Scientist: The target is a DUF732 domain-containing protein from Streptomyces, and this sequence may be just one domain of it: PKPSAAAPVKPATGNGIPSPDAGQQATLVRALRAVEPALVTKEDRAVSRARDVCTDIKGGKDAATVQRNARSRFEGGTVPSLTDDQAANIVTAVRSSFCG

The starting nanobody, numbered sequentially along its chain like the target, is: QVQLVESGGGSVQAGGSLRLSCAASGSTLSNYIPGWFRQAPGKEREGVAALQYNLGITYYANSVKGRFTVSLDNAKNTVYLQMNSLKPEDTALYYCAATSRKDVAILSPKSYDYWGQGTQVTVSA

Colleague: Every structure here, and every gain, loss or tie in binding, is a computed estimate rather than a measurement.

Scientist: After Y59S, how well does this binder bind?

Colleague: Probably far less well than before. The binder's Tyr59, in CDR2, hydrogen-bonds to the backbone of the target's Ala31 and packs against its Ala31, Ala34, Val35 and Asn89. With serine, no reliable binding pose emerges. Serine keeps a hydroxyl, but presumably cannot reach as far or cover the surface the ring does.

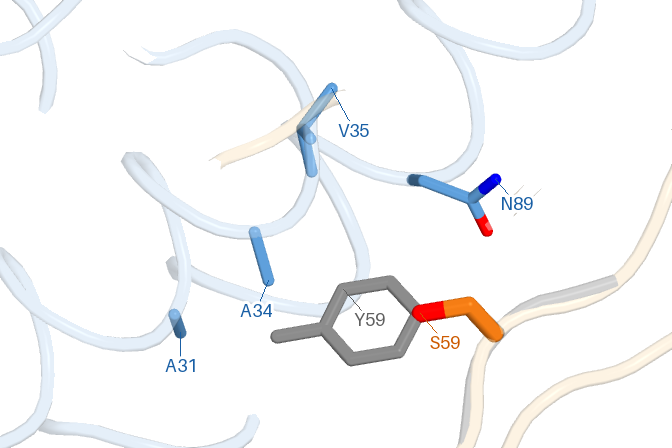
Y59S laid onto the earlier design's pose, with the old side chain in gray, the new one in orange and the target's Ala31, Ala34, Val35 and Asn89 in blue. Throughout, dashed lines are the polar contacts of just the one model drawn; the description keeps to bonds found in a majority of the models.

Scientist: Is P34V likely to hurt the interaction?

Colleague: Yes, it likely hurts it badly. The binder's Pro34, in CDR1, has no stable contact with the target, yet the valine variant cannot be placed with confidence. Contacts don't explain this. Proline restricts the backbone, so it may help hold the binding loops in shape.

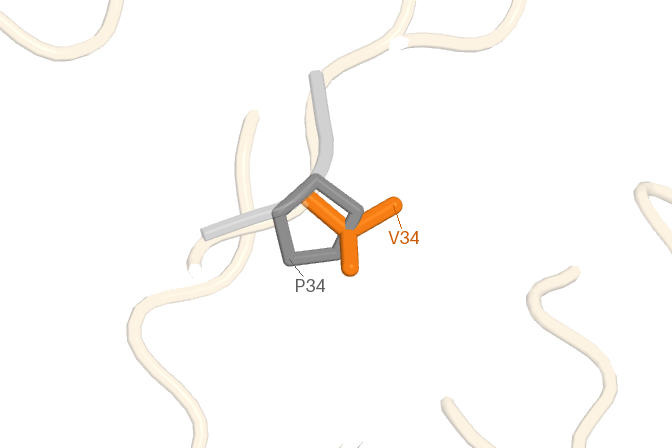
P34V, with no target residue close enough to be drawn.

Scientist: Relative to the running best, would T58A be expected to raise or lower binding?

Colleague: Raise it, most likely, and by a lot. The binder's Thr58, in CDR2, only grazes the target's Thr92, and alanine does the same, so the contacts offer no explanation. The effect may be indirect, through how this stretch of CDR2 sits. T58A is carried forward as the running best.

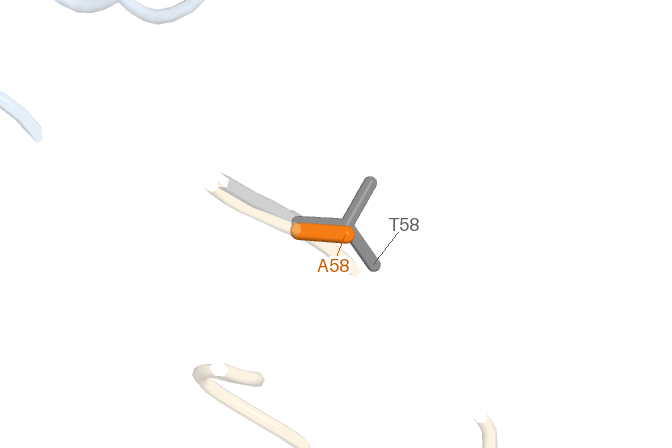
T58A, with no target residue near enough to show.

Scientist: Is the Q52M variant predicted to be the better binder here?

Colleague: Yes, predicted better. The binder's Gln52, in CDR2, hydrogen-bonds to the backbone of the target's Arg30 and rests against its Ala34. Methionine gives up the bond but keeps the packing, and a nonpolar chain plausibly suits alanine's methyl group. Elsewhere, the binder's Tyr59 gains contact with the target's Thr92, and its Asn62 gains a hydrogen bond to the backbone of the target's Asp84. The running best now carries T58A+Q52M.

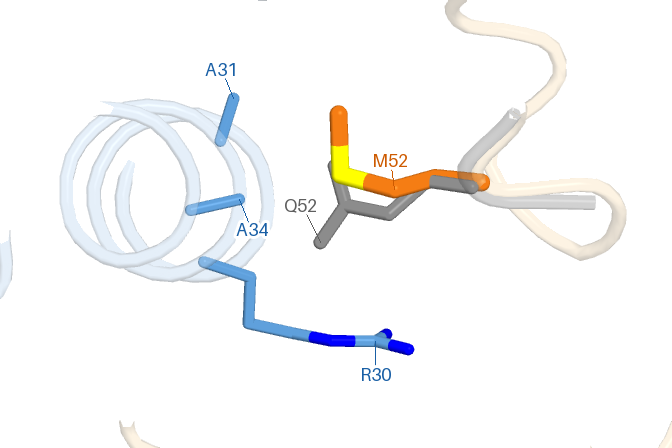
Q52M beside the target's Arg30, Ala31 and Ala34.

Scientist: How well does the binder bind after Y59D?

Colleague: Probably much less well. In the running best, Tyr59 bonds to the backbone of the target's Ala31 and lies against its Ala34, Val35, Asn89 and Thr92. Aspartate leaves no credible pose. Like serine, it is short and lacks the ring, and it would also bring a charge to a partly nonpolar patch.

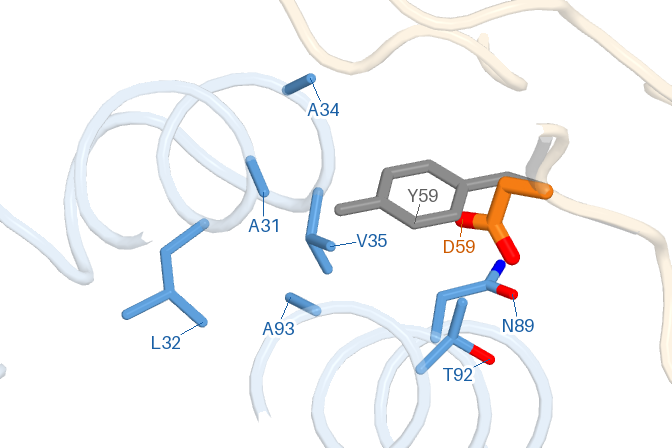
Y59D laid onto the earlier design's pose, among the target's Ala31, Leu32, Ala34, Val35, Asn89, Thr92 and Ala93.

Scientist: Is L55F likely to weaken the interaction?

Colleague: No, it probably stays about the same. The binder's Leu55, in CDR2, packs against the target's Arg30. Phenylalanine keeps that contact and reaches the target's Thr27, while the binder's Met52 now touches Arg30 too. There seems to be room for a larger hydrophobic group, but the extra contacts bring no clear predicted benefit, so leucine stays.

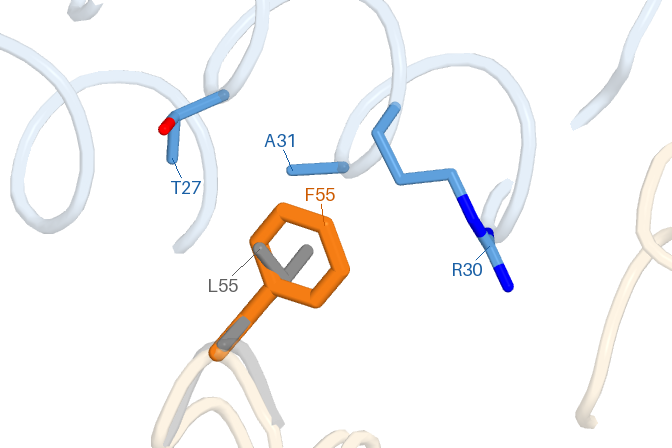
L55F near the target's Thr27, Arg30 and Ala31.

Scientist: Would I57V be expected to raise or lower binding against the running best?

Colleague: Lower it, most likely, and sharply. The binder's Ile57, in CDR2, sits against Ser96 in a target helix. Valine is only one carbon smaller, yet the variant finds no dependable pose. That suggests isoleucine's full length is needed to fill the space.

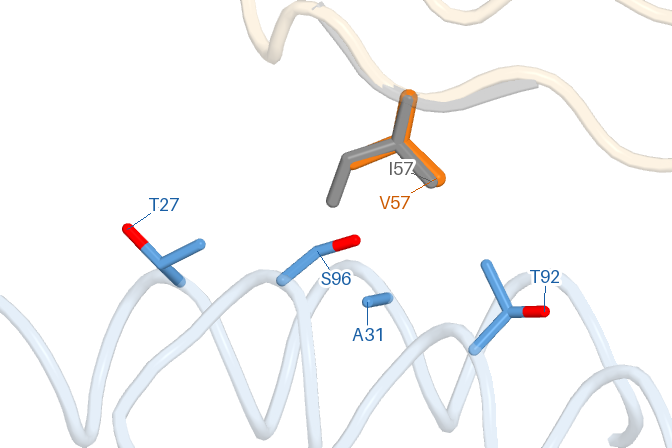
I57V laid onto the earlier design's pose, with the target's Thr27, Ala31, Thr92 and Ser96.

Scientist: Is the D103E variant predicted to be the better binder?

Colleague: No, predicted far worse. The binder's Asp103, in CDR3, forms a salt bridge with the target's Arg33 and packs against both Arg33 and Pro37. Glutamate still touches Arg33 but loses the bridge and the Pro37 contact. A regained contact between the binder's Tyr59 and the target's Ala31 does not make up for that. The charge is unchanged, so the longer chain probably puts it in the wrong place.

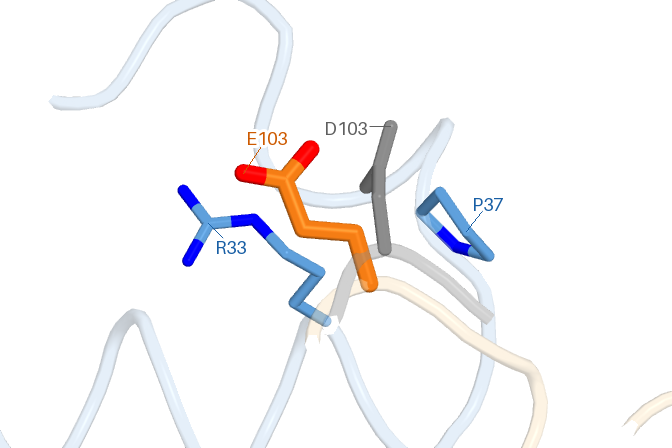
D103E beside the target's Arg33 and Pro37.

Scientist: After A58L, how well does it bind?

Colleague: Probably less well than before. Leucine at the binder's position 58 merely brushes the target's Thr92, as alanine does, so the contacts don't account for the drop. Its bulk may be awkward here, and alanine stays.

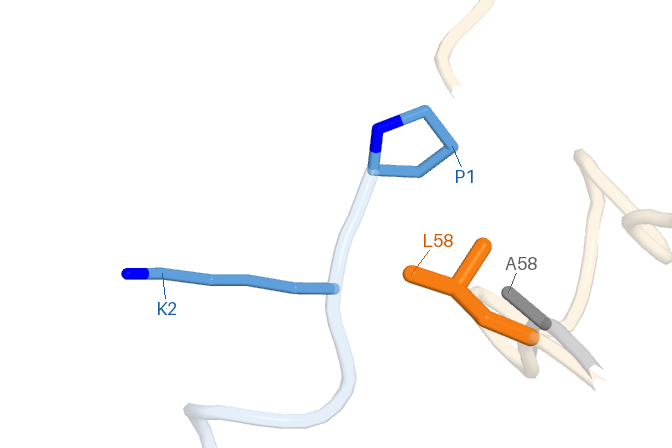
A58L with the target's Pro1 and Lys2.

Scientist: Is A58V likely to hurt the interaction?

Colleague: No, it probably stays much the same. Valine also just skims the target's Thr92, although the binder's framework residue Lys65 loses its hydrogen bond to that threonine. Valine is about the size of the original Thr58, so the predicted gain from T58A may owe more to removing the hydroxyl than to shrinking the side chain. The running best keeps alanine.

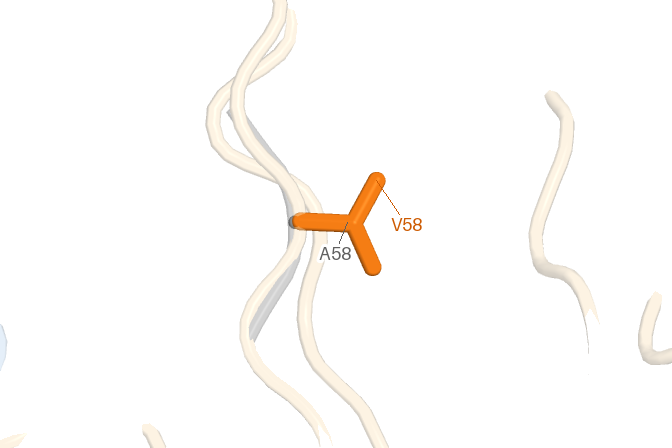
A58V, with no target residue close enough to appear.

Scientist: Relative to the running best, would D103N be expected to raise or lower binding?

Colleague: Lower it considerably, most likely. Asparagine is close to aspartate in shape but uncharged. The salt bridge to the target's Arg33 disappears, along with the packing on Arg33 and Pro37, and the binder adopts a different pose with Asn103 against the target's Gln86. Taken with D103E, this suggests the position needs both the negative charge and the short reach.

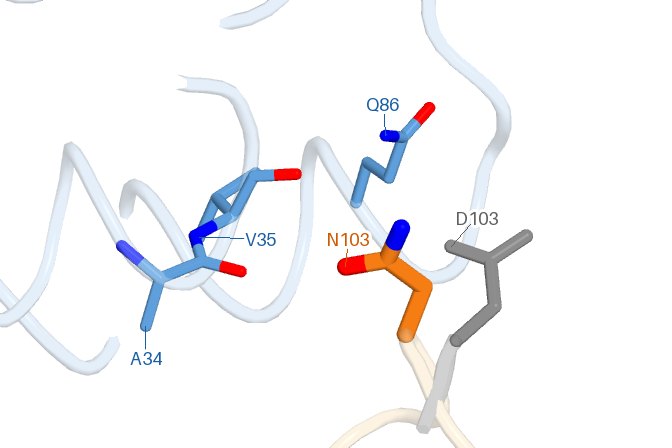
D103N with the old binder laid onto the new pose, showing the target's Ala34, Val35 and Gln86.

Scientist: Is Y59S predicted to give the better binder when added to T58A+Q52M?

Colleague: No, predicted far worse. The binder gives up the tyrosine that bonds to the target's Ala31 and covers its Ala34, Val35, Asn89 and Thr92, and again no trustworthy pose results. The two retained substitutions apparently do not relieve the dependence on Tyr59.

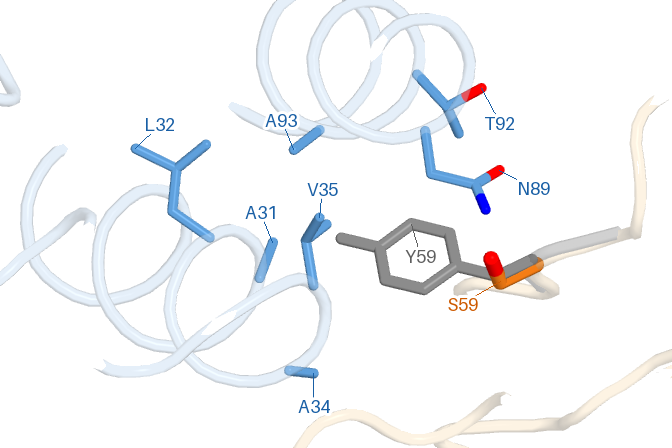
Y59S laid onto the earlier design's pose, surrounded by the target's Ala31, Leu32, Ala34, Val35, Asn89, Thr92 and Ala93.

Scientist: And after I106G, how well does it bind?

Colleague: Probably far less well. The binder's Ile106, in CDR3, both packs against the target's Ala34 and shares a backbone-to-backbone hydrogen bond with it. Glycine keeps the bond but has no side chain to pack, and the salt bridge from the binder's Asp103 to the target's Arg33 is lost too. Isoleucine may therefore steady the loop as well as cover Ala34.

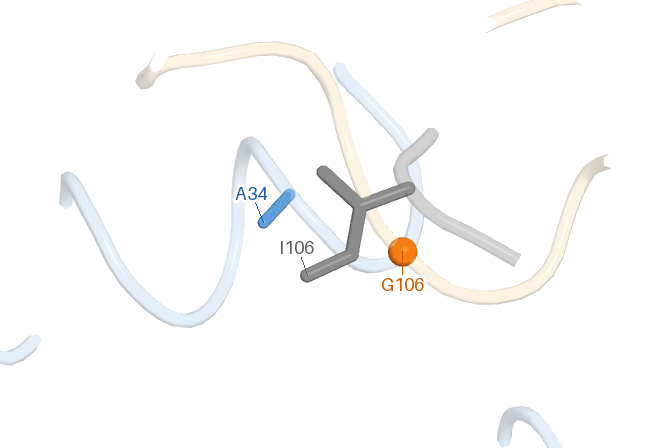
I106G next to the target's Ala34.

Scientist: Is V104G likely to harm the interaction?

Colleague: Yes, it likely harms it severely. The binder's Val104, in CDR3, only lightly touches the target's Arg33, Ala34 and Pro37, yet with glycine no convincing pose is found. Such faint contacts hardly explain that. Glycine's flexibility may loosen the loop right beside the binder's Asp103.

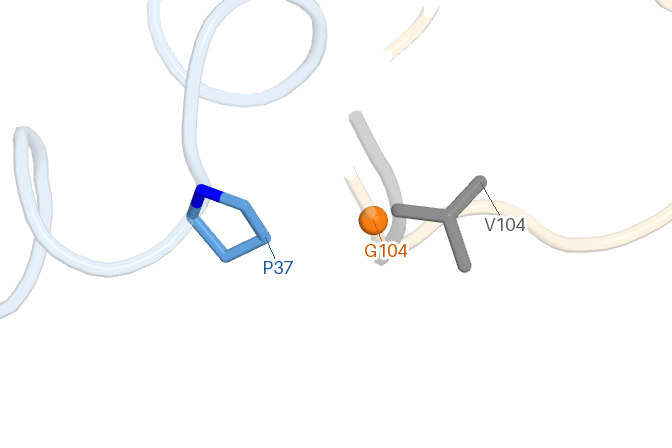
V104G laid onto the earlier design's pose, near the target's Pro37.

Scientist: Would V104I be expected to raise or lower binding relative to the running best?

Colleague: Lower it, most likely, though less than glycine does. Isoleucine makes the same glancing contacts with the target's Arg33, Ala34 and Pro37, so they don't reveal the cause. With both a smaller and a larger residue faring worse, valine may simply be the size this part of the loop accommodates.

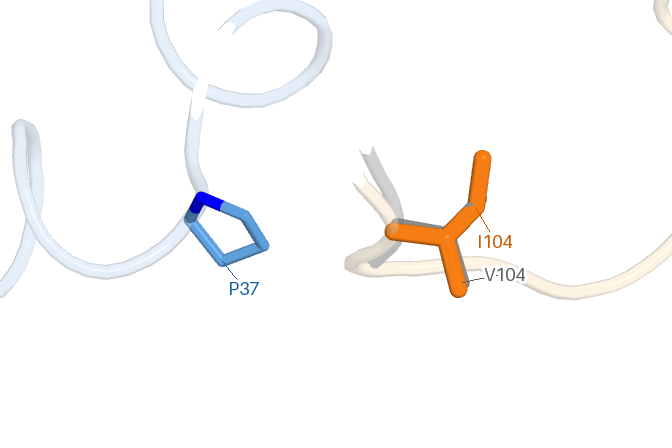
V104I beside the target's Pro37.

Scientist: Is the L55D variant predicted to be the better binder?

Colleague: No, predicted much worse. The binder's Leu55 rests on the target's Arg30, and although aspartate could in principle pair with arginine, the variant has no well-defined pose. Since phenylalanine is tolerated, this position probably relies on nonpolar packing, perhaps along the hydrocarbon part of the arginine.

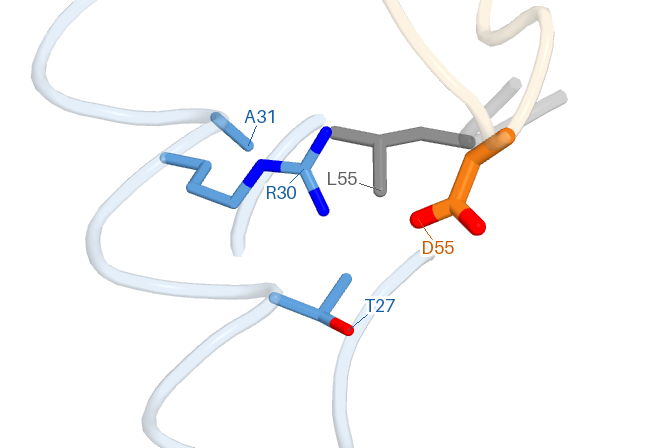
L55D laid onto the earlier design's pose, with the target's Thr27, Arg30 and Ala31.

Scientist: Which design comes out best overall?

Colleague: The one carrying T58A+Q52M, which has a confidently modelled interface and is predicted to bind far better than the starting nanobody. Its sequence is: QVQLVESGGGSVQAGGSLRLSCAASGSTLSNYIPGWFRQAPGKEREGVAALMYNLGIAYYANSVKGRFTVSLDNAKNTVYLQMNSLKPEDTALYYCAATSRKDVAILSPKSYDYWGQGTQVTVSA

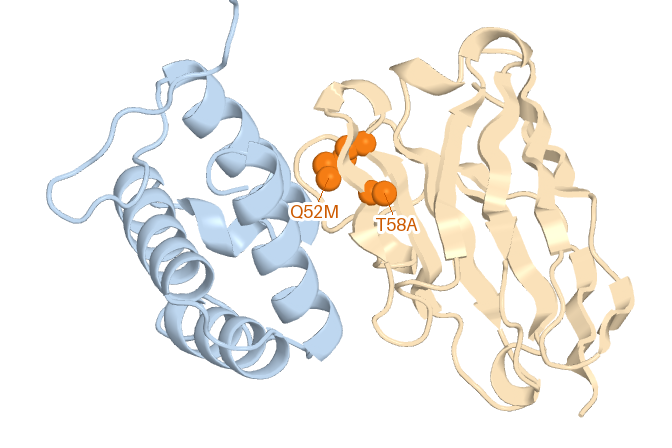
The whole final complex, with the target in pale blue, the binder in pale orange and the side chains changed by T58A+Q52M as orange spheres.

Scientist: What does this target want from a binder?

Colleague: The predictions favor covering its mostly helical surface from Arg30 to Pro37 and from Asp84 to Ser96. In the binder's CDR2, that means tyrosine at 59 for broad packing and a hydrogen bond to the target's Ala31, isoleucine at 57 against Ser96, methionine at 52 against Ala34, and leucine or phenylalanine at 55 against Arg30. Position 58 does best with a small nonpolar residue, alanine or valine.

In CDR3, they favor aspartate at 103 to pair with the target's Arg33, valine at 104, and isoleucine at 106 over the target's Ala34. The binder's framework residues Tyr60, Asn62 and Lys65 add modelled hydrogen bonds to the target's Asn89, Asp84 and Asp85, and Thr92, respectively, though no variant tests them directly.

The predictions argue against short polar or acidic replacements at the binder's 55 and 59, trimming Ile57, lengthening or neutralizing Asp103, glycine at 104 or 106, and extra bulk such as leucine at 58 or isoleucine at 104. They also favor keeping the binder's Pro34, which appears to matter even without a lasting contact with the target.